# Mutating a nanobody against a YhcH/YjgK/YiaL family protein

The target is a YhcH/YjgK/YiaL family protein from unclassified Prevotella: MVIDTIENLEKYVSLNPLFKDVVEFIKSNRLDDLEVGKYAIKGADLFVNIQMAKCKSKDIALLETHKKMIDIQIPLSAPETYGYTPLCDLPEAEYNEEKDITKYAGEANTYVTCKPGEFAIFFPQDGHAPCISGEAEIKKAIFKVLA

The starting nanobody, numbered sequentially along its chain, is: QVQLVESGGGLVQAGGSLRLSCAASGRTDVIDFMGWFRQAPGKEREIVGAIFLSNGVKYYADSVRGRVTISRDYAQNTVYLQMNSLKPEDTAVYYCAAVEIVYDDDTDTSYDYIYWGQGTQVTVSS

A model of the two together, with the target as the first chain:
């Protein structure tokens, strides 16, 4: 898991060959101004979802992991809290290959908050519970990056 | 809509046992998980345990590990919480919850709808 300011995202481009393309996309677009939808950047290997995410309280937020894709999550309208648990601490659960997701019942080990202007990177080993907020909805960007 | 009805709460002495049940009705085919949560006076609601309905995989919180068992009625979407060796600290309102995971194929995203029961009081006297 990596959490930092958007200005520092380019310091992490060595972690994946597509992260440079994420940086270039952010420099070329105002994410705040994009309409809700899916935007392909490098075919199926890199895309971004702009969404109005429905928020939930900490106690009902499920943990999830992805095997194929890395998440770069960026809150745009208000702060977002993420639950975090490393995969080695998560119980067995069934992987949905079609959706590239595993959902987990249980509490997260820790909770971290990103505000607009910050990002969170979740690798396949990073169990995360997104969309925790006191707001009803938040606008956010979710980059999906081939791992 | 999913409706959840809890039963089996009540007063029990420390060291005793209780079995809670949760019956789901309505659109029960959409439920991915069912689970139990509890809220003691002045505390945040916490998970007790859960079961995946597709494969029967179970989760238990550390606070109740070894003292509770979740089981499912094969006939319907009814989930039980067997609680043994009860302690005064187990005193709480116990809630059943059902989770529907909804996938949006247009954005390749998902989110969880949570359905809650009304709660059943469990009181453990010393």
């Amino acid at each position: 898991m990596v959490i930092d300011t958007i200005e520092n995202l380019e310091k992490y481009v060595s972690l994946n060959p597509l992260f440079k393309d994420v940086v270039e996309f952010i420099k070329s677009n105002r994410l705040d101004d994009l309409e809700v939808g899916k935007y392909a950047i490098k075919g199926a290997d890199l895309f971004v979802n702009i969404q109005m995410a429905k928020c939930k309280s900490k106690d009902i937020a499920l943990l999830e992991t992805h095997k194929k894709m890395i998440d770069i999550q960026i809150p745009l309208s208000a702060p977002e809290t993420y639950g975090y648990t490393p995969l080695c601490d998560l119980p067995e659960a069934e992987y949905n290959e079609e959706k590239d997701i595993t959902k987990y019942a249980g509490e997260a080990n820790t909770y971290v908050t990103c505000k607009p202007g910050e990002f969170a990177i979740f690798f396949p080993q990073d169990g995360h519970a997104p969309c925790i907020s006191g707001e009803a909805e938040i606008k956010k960007a979710i980059f999906k990056v081939l791992a | 809509q999913v409706q959840l009805v809890e039963s089996g709460g009540g007063l029990v002495q420390a060291g005793g046992s209780l079995r809670l049940s949760c019956a789901a009705s309505g659109r029960t085919d959409v439920i991915d998980f069912m689970g139990w949560f509890r809220q003691a006076p002045g505390k945040e609601r916490e998970i007790v345990g859960a079961i995946f309905l597709s494969n029967g995989v179970k989760y238990y919180a550390d606070s109740v590990r070894g003292r509770v068992t979740i089981s499912r009625d094969y006939a319907q979407n009814t989930v039980y919480l067997q609680m043994n060796s009860l302690k005064p600290e187990d005193t709480a309102v116990y809630y059943c919850a059902a989770v529907e995971i909804v996938y949006d194929d247009d954005t390749d995203t998902s989110y969880d709808y949570i359905y809650w029961g009304q709660g059943t009081q469990v009181t453990v006297s010393s």

All structures here are computer models, and effects on binding are predicted from them, not measured.

## 1. T107L and Y113E

In the binder's CDR3, Thr107 makes a backbone hydrogen bond to target Asn49, while Tyr113 only grazes target Lys54. The pair of mutations is predicted to improve binding and becomes the incumbent, the design to beat.

Leu107 keeps the hydrogen bond and adds packing against target Gly37 and Lys38. Glu113 forms a salt bridge with Lys54. Either the larger nonpolar surface or the new charge pair could account for the gain.

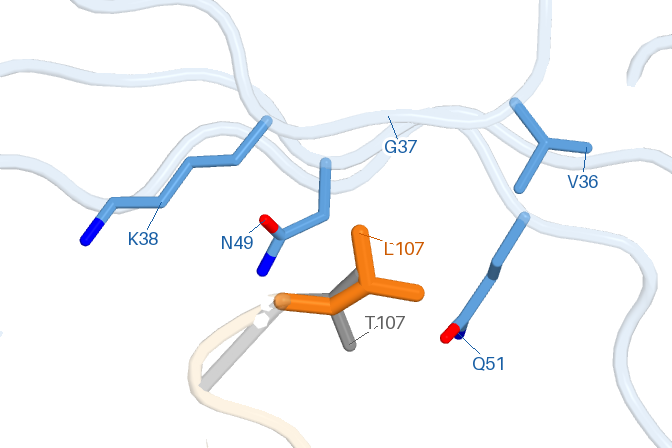
T107L near target Gly37, Lys38 and Asn49, with the old side chain gray, the new one orange and target residues blue. Only one of the repeated predictions is pictured each time, with dashes for its possible hydrogen bonds; the text goes by what most predictions agree on, which may be fewer bonds.

## 2. T109Y and E113Q

CDR3 Thr109 now lightly brushes target Asn49 and Gln51, and Glu113 pairs with target Lys54. This design ranks lower, so the incumbent stays.

Tyr109 rests against Gln51, but Gln113 finds no lasting partner. Glutamine is roughly glutamate's shape without its charge, so the lost salt bridge is a likely cause.

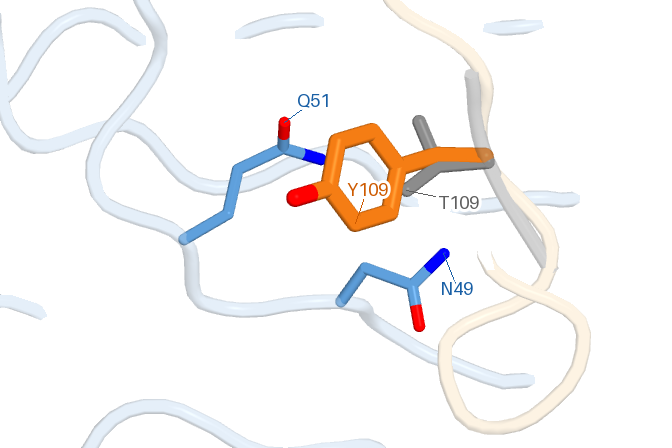
T109Y beside target Asn49 and Gln51.

## 3. V99P, D105L and S110R

Within CDR3, Asp105 forms a salt bridge with target Lys99, while Val99 and Ser110 skim target Leu62 and Ile101, respectively. The calculation disfavors these mutations, and they are dropped.

Pro99 meets target Ile60 and Leu62, and Arg110 pairs with target Glu64. However, Leu105 cannot replace the salt bridge, and binder Leu107 loses its hold on Gly37 and Asn49. Those losses may outweigh the additions.

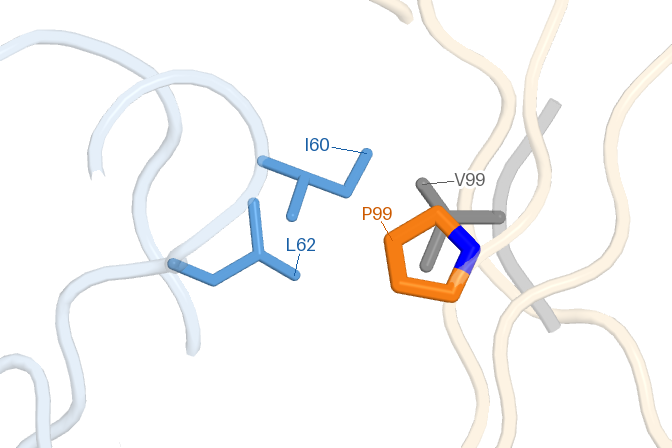
V99P beside target Ile60 and Leu62.

## 4. Y59L, D108Y and S110M

CDR2 Tyr59 lies against target Ala105 and Gly106. In CDR3, Asp108 pairs with target Lys38 and touches Phe47, while Ser110 is marginal. The design ranks far lower and is discarded.

The model cannot place this binder reliably, so its contacts are uncertain. Removing both an aromatic contact and a salt bridge plausibly contributes.

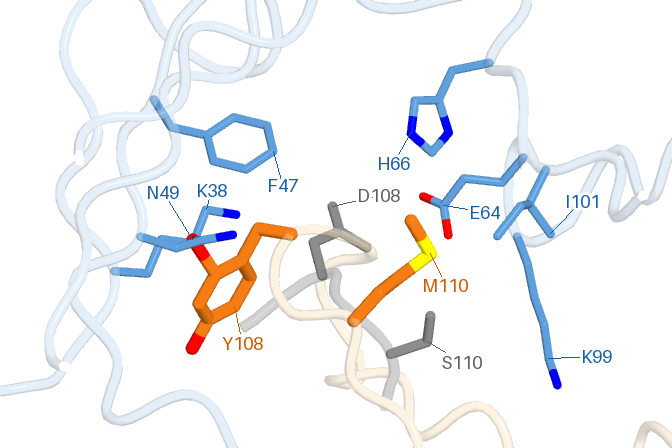
D108Y and S110M, with target residues including Lys38, Phe47 and Ile101.

## 5. I114D

CDR3 Ile114 sits against target Ile60. The mutation is predicted to strengthen binding, giving a new incumbent.

Asp114 still touches Ile60 and adds a salt bridge to target Lys56, while framework Arg45 gains a hydrogen bond to target Ser57. An acid probably suits this spot because it meets the nearby positive charge without giving up the existing contact.

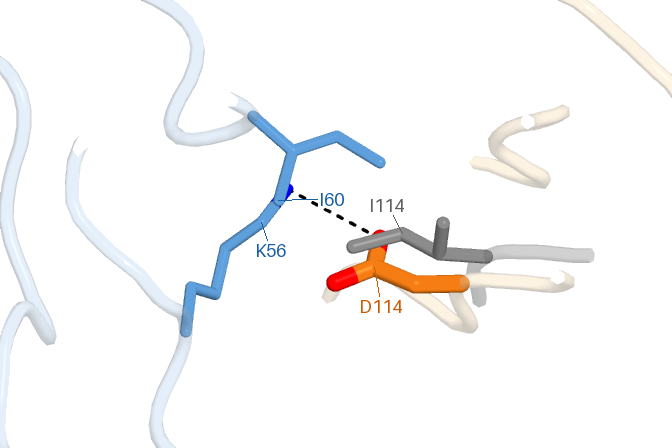
I114D beside target Lys56 and Ile60.

## 6. S54V, D108S and Y111D

CDR2 Ser54 only brushes target Glu94. In CDR3, Asp108 engages target Lys38 and Phe47, and Tyr111 leans on target Lys54. The calculation strongly disfavors the combination, leaving the incumbent in place.

No trustworthy binding arrangement emerges. Loss of the acid at 108 is a shared suspect with design 4, although removing the Tyr111 ring could also matter.

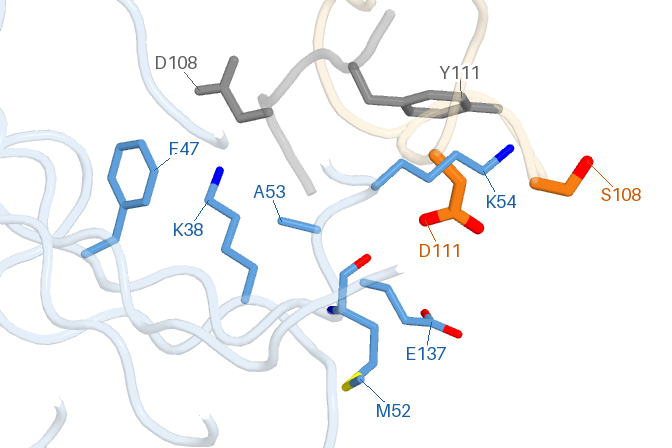
D108S and Y111D laid onto the earlier design's pose, with target Lys38, Phe47 and Lys54.

## 7. F33L, F52W and Y103F

CDR1 Phe33 contacts target Leu62 and Ala105, CDR2 Phe52 covers target Lys103, Tyr104 and Ala105, and CDR3 Tyr103 touches target Lys99. This design ranks higher, and all three mutations enter the incumbent.

Leu33 retains only Ala105, Trp52 keeps Lys103 and Tyr104, and Phe103 reaches target Ile101 as well as Lys99. A broader ring at 52 or a less polar one at 103 may fit better, but the contacts do not clearly explain the gain.

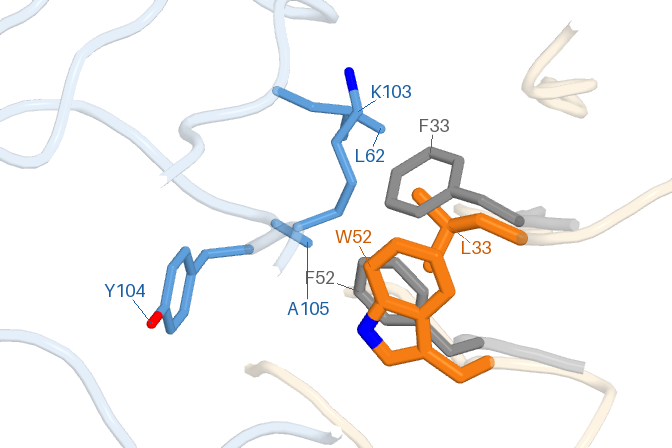
F52W and F33L near target Leu62, Lys103, Tyr104 and Ala105.

## 8. T109G and D114V

Binder Thr109 has faint contact with target Asn49 and Gln51, whereas Asp114 pairs with target Lys56 and touches Ile60. These mutations are predicted to weaken binding and are not kept.

Val114 preserves only the Ile60 contact, and Gly109 just grazes Asn49. The result agrees with design 5 in suggesting that 114 benefits from charge, though glycine may also loosen the loop.

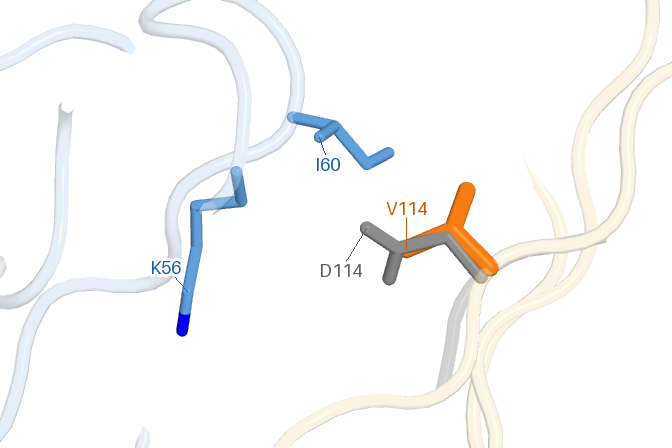
D114V beside target Lys56 and Ile60.

## 9. N55T

CDR2 Asn55 sits at the fringe of the interface, just reaching target Glu94. The ranking is essentially unchanged, and the incumbent remains.

Thr55 makes the same glancing contact, so exchanging these small polar residues seems to matter little.

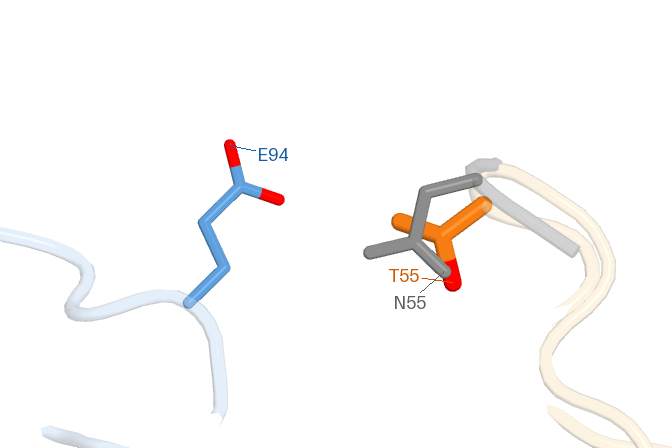
N55T near target Glu94.

## 10. Y59F, F103L and E113D

Binder Tyr59 contacts target Ala105 and Gly106, Phe103 contacts target Lys99 and Ile101, and Glu113 both lies along and pairs with target Lys54. The design is predicted to impair binding greatly and is set aside.

Phe59 loses Ala105, Leu103 loses Ile101, and the shorter Asp113 keeps the salt bridge without the packing. Each mutation is conservative, but their small losses in reach may add up.

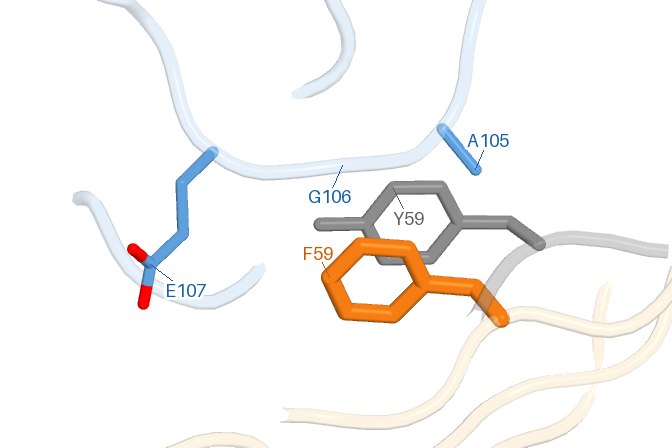
Y59F beside target Ala105, Gly106 and Glu107.

## 11. S54G and D106S

Binder Ser54 skims target Glu94, and CDR3 Asp106 skims target Lys38. The design ranks about level with the incumbent, which is retained.

Gly54 has no steady contact, and Ser106 remains peripheral. Evidently not every acid in this loop is needed. The salt bridge from binder Asp114 to target Lys56 also disappears without clear cost, a caution against relying on any single modelled contact.

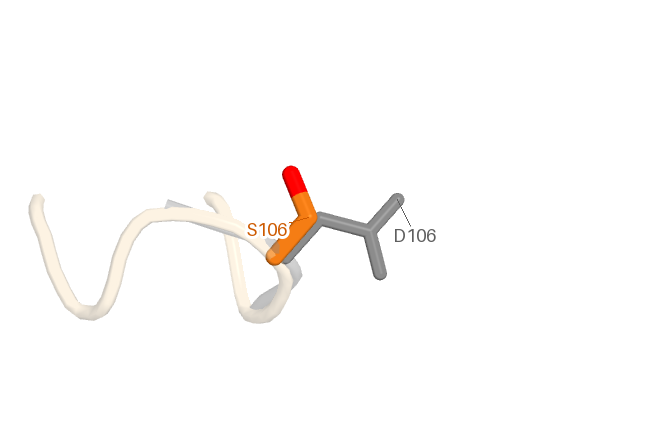
D106S, with no target residue close enough to be drawn.

## 12. S110G

CDR3 Ser110 lightly touches target Ile101 and Lys103. The calculation is about indifferent to the mutation, so serine stays.

Gly110 makes no persistent contact, suggesting that the serine side chain contributes little. Binder Asp112 loses packing against target Lys56 and Asp114 loses its salt bridge, with no evident penalty.

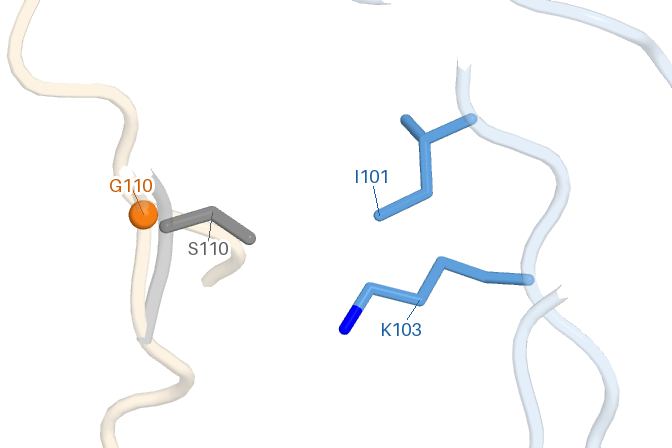
S110G near target Ile101 and Lys103.

## 13. A50G and D112S

CDR2 Ala50 grazes target Ala105, while CDR3 Asp112 forms salt bridges with both target Lys56 and Lys103. This pair ranks far lower and is not adopted.

The binder's placement becomes uncertain. Removing a charge shared between two lysines is the likelier cause, though glycine at 50 could destabilize its strand.

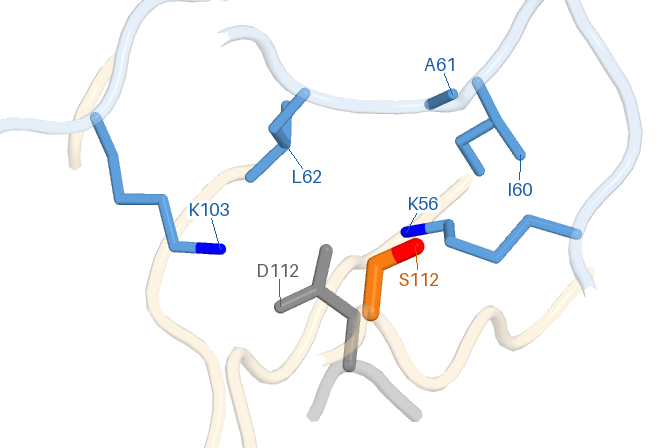
D112S laid onto the earlier design's pose, with target Lys56 and Lys103.

## 14. S54R, I101Y and L107G

Binder Ser54 brushes target Glu94, and CDR3 Ile101 contacts target Leu62 and Lys103. Leu107 rests on target Gly37 and hydrogen-bonds to Asn49. Predicted binding weakens sharply, and the incumbent stands.

Arg54 forms no salt bridge with Glu94, Tyr101 keeps only Lys103, and Gly107 loses both partners, merely grazing target Lys99. A flexible glycine may release this stretch of CDR3, and tyrosine may fit poorly beside Leu62.

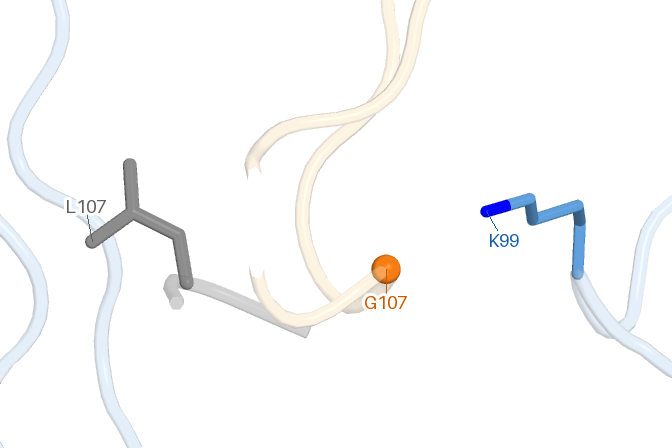
L107G near target Lys99, with the old binder laid onto the new pose.

## 15. L33I, I101R and D108F

Binder Leu33 touches target Ala105, Ile101 contacts target Leu62 and Lys103, and Asp108 engages target Lys38 and Phe47. The design is heavily disfavored by the calculation and is dropped.

The binder shifts, and Ile33 now meets target Ile60. Arg101 gains a salt bridge to target Glu64 and a hydrogen bond to the Leu62 backbone, but approaches the like charge of Lys56. Phe108 contacts target Phe47, Lys99 and Asp100 while abandoning Lys38. Repulsion and the lost charge pair probably outweigh the new contacts.

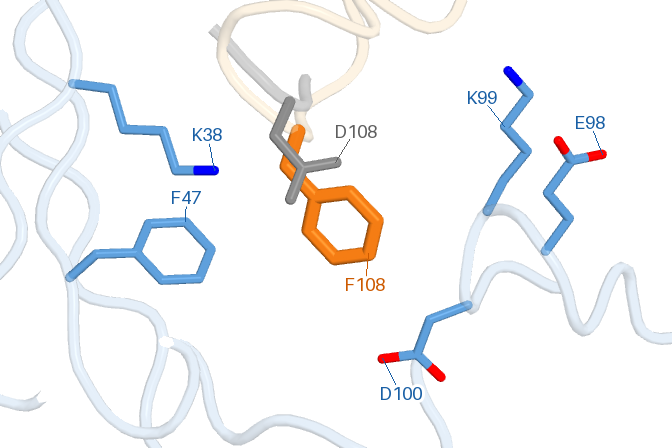
D108F among target Lys38, Phe47, Lys99 and Asp100.

## What this target wants from a binder

The best is design 7, which ranks far higher than the start and has a confidently modelled interface. It carries F33L, F52W, Y103F, T107L, Y113E and I114D: QVQLVESGGGLVQAGGSLRLSCAASGRTDVIDLMGWFRQAPGKEREIVGAIWLSNGVKYYADSVRGRVTISRDYAQNTVYLQMNSLKPEDTAVYYCAAVEIVFDDDLDTSYDEDYWGQGTQVTVSS

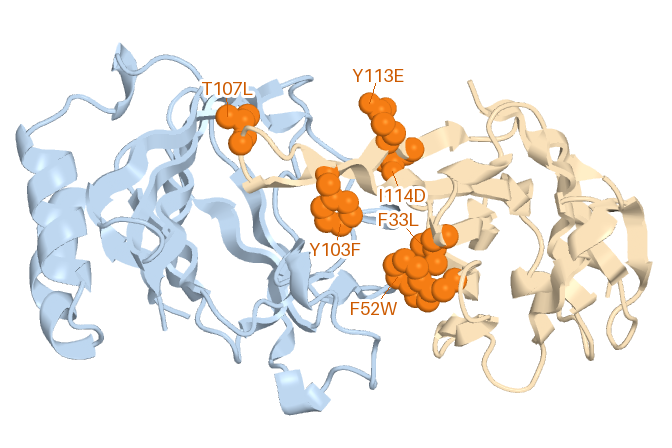
The final complex, with the target pale blue, the binder pale orange and side chains that differ from the start as orange spheres.

The predictions favor an acidic CDR3 facing the target's lysines: Asp105 with Lys99, Asp108 with Lys38, Asp112 with Lys56 and Lys103, Glu113 with Lys54, and Asp114 with Lys56. Only the gain at 114 is isolated by a single mutation.

They also favor nonpolar and aromatic packing around those charges: binder Ile101 on target Leu62, Phe103 on target Ile101, and Leu107 on target Gly37, with its backbone bonded to Asn49. Binder Leu33, Trp52 and Tyr59 cover the target stretch from Lys103 to Gly106, while framework Arg45 pairs with target Asp59 and Trp116 rests on target Ile60.

Binder positions 54, 55, 106 and 110 tolerate the small residues tried. On the evidence of combined mutations, the predictions argue against neutralizing the paired acids, especially 108 and 112, trimming the side chains at 59, 103 and 107, or placing a bulky or positive residue at 101.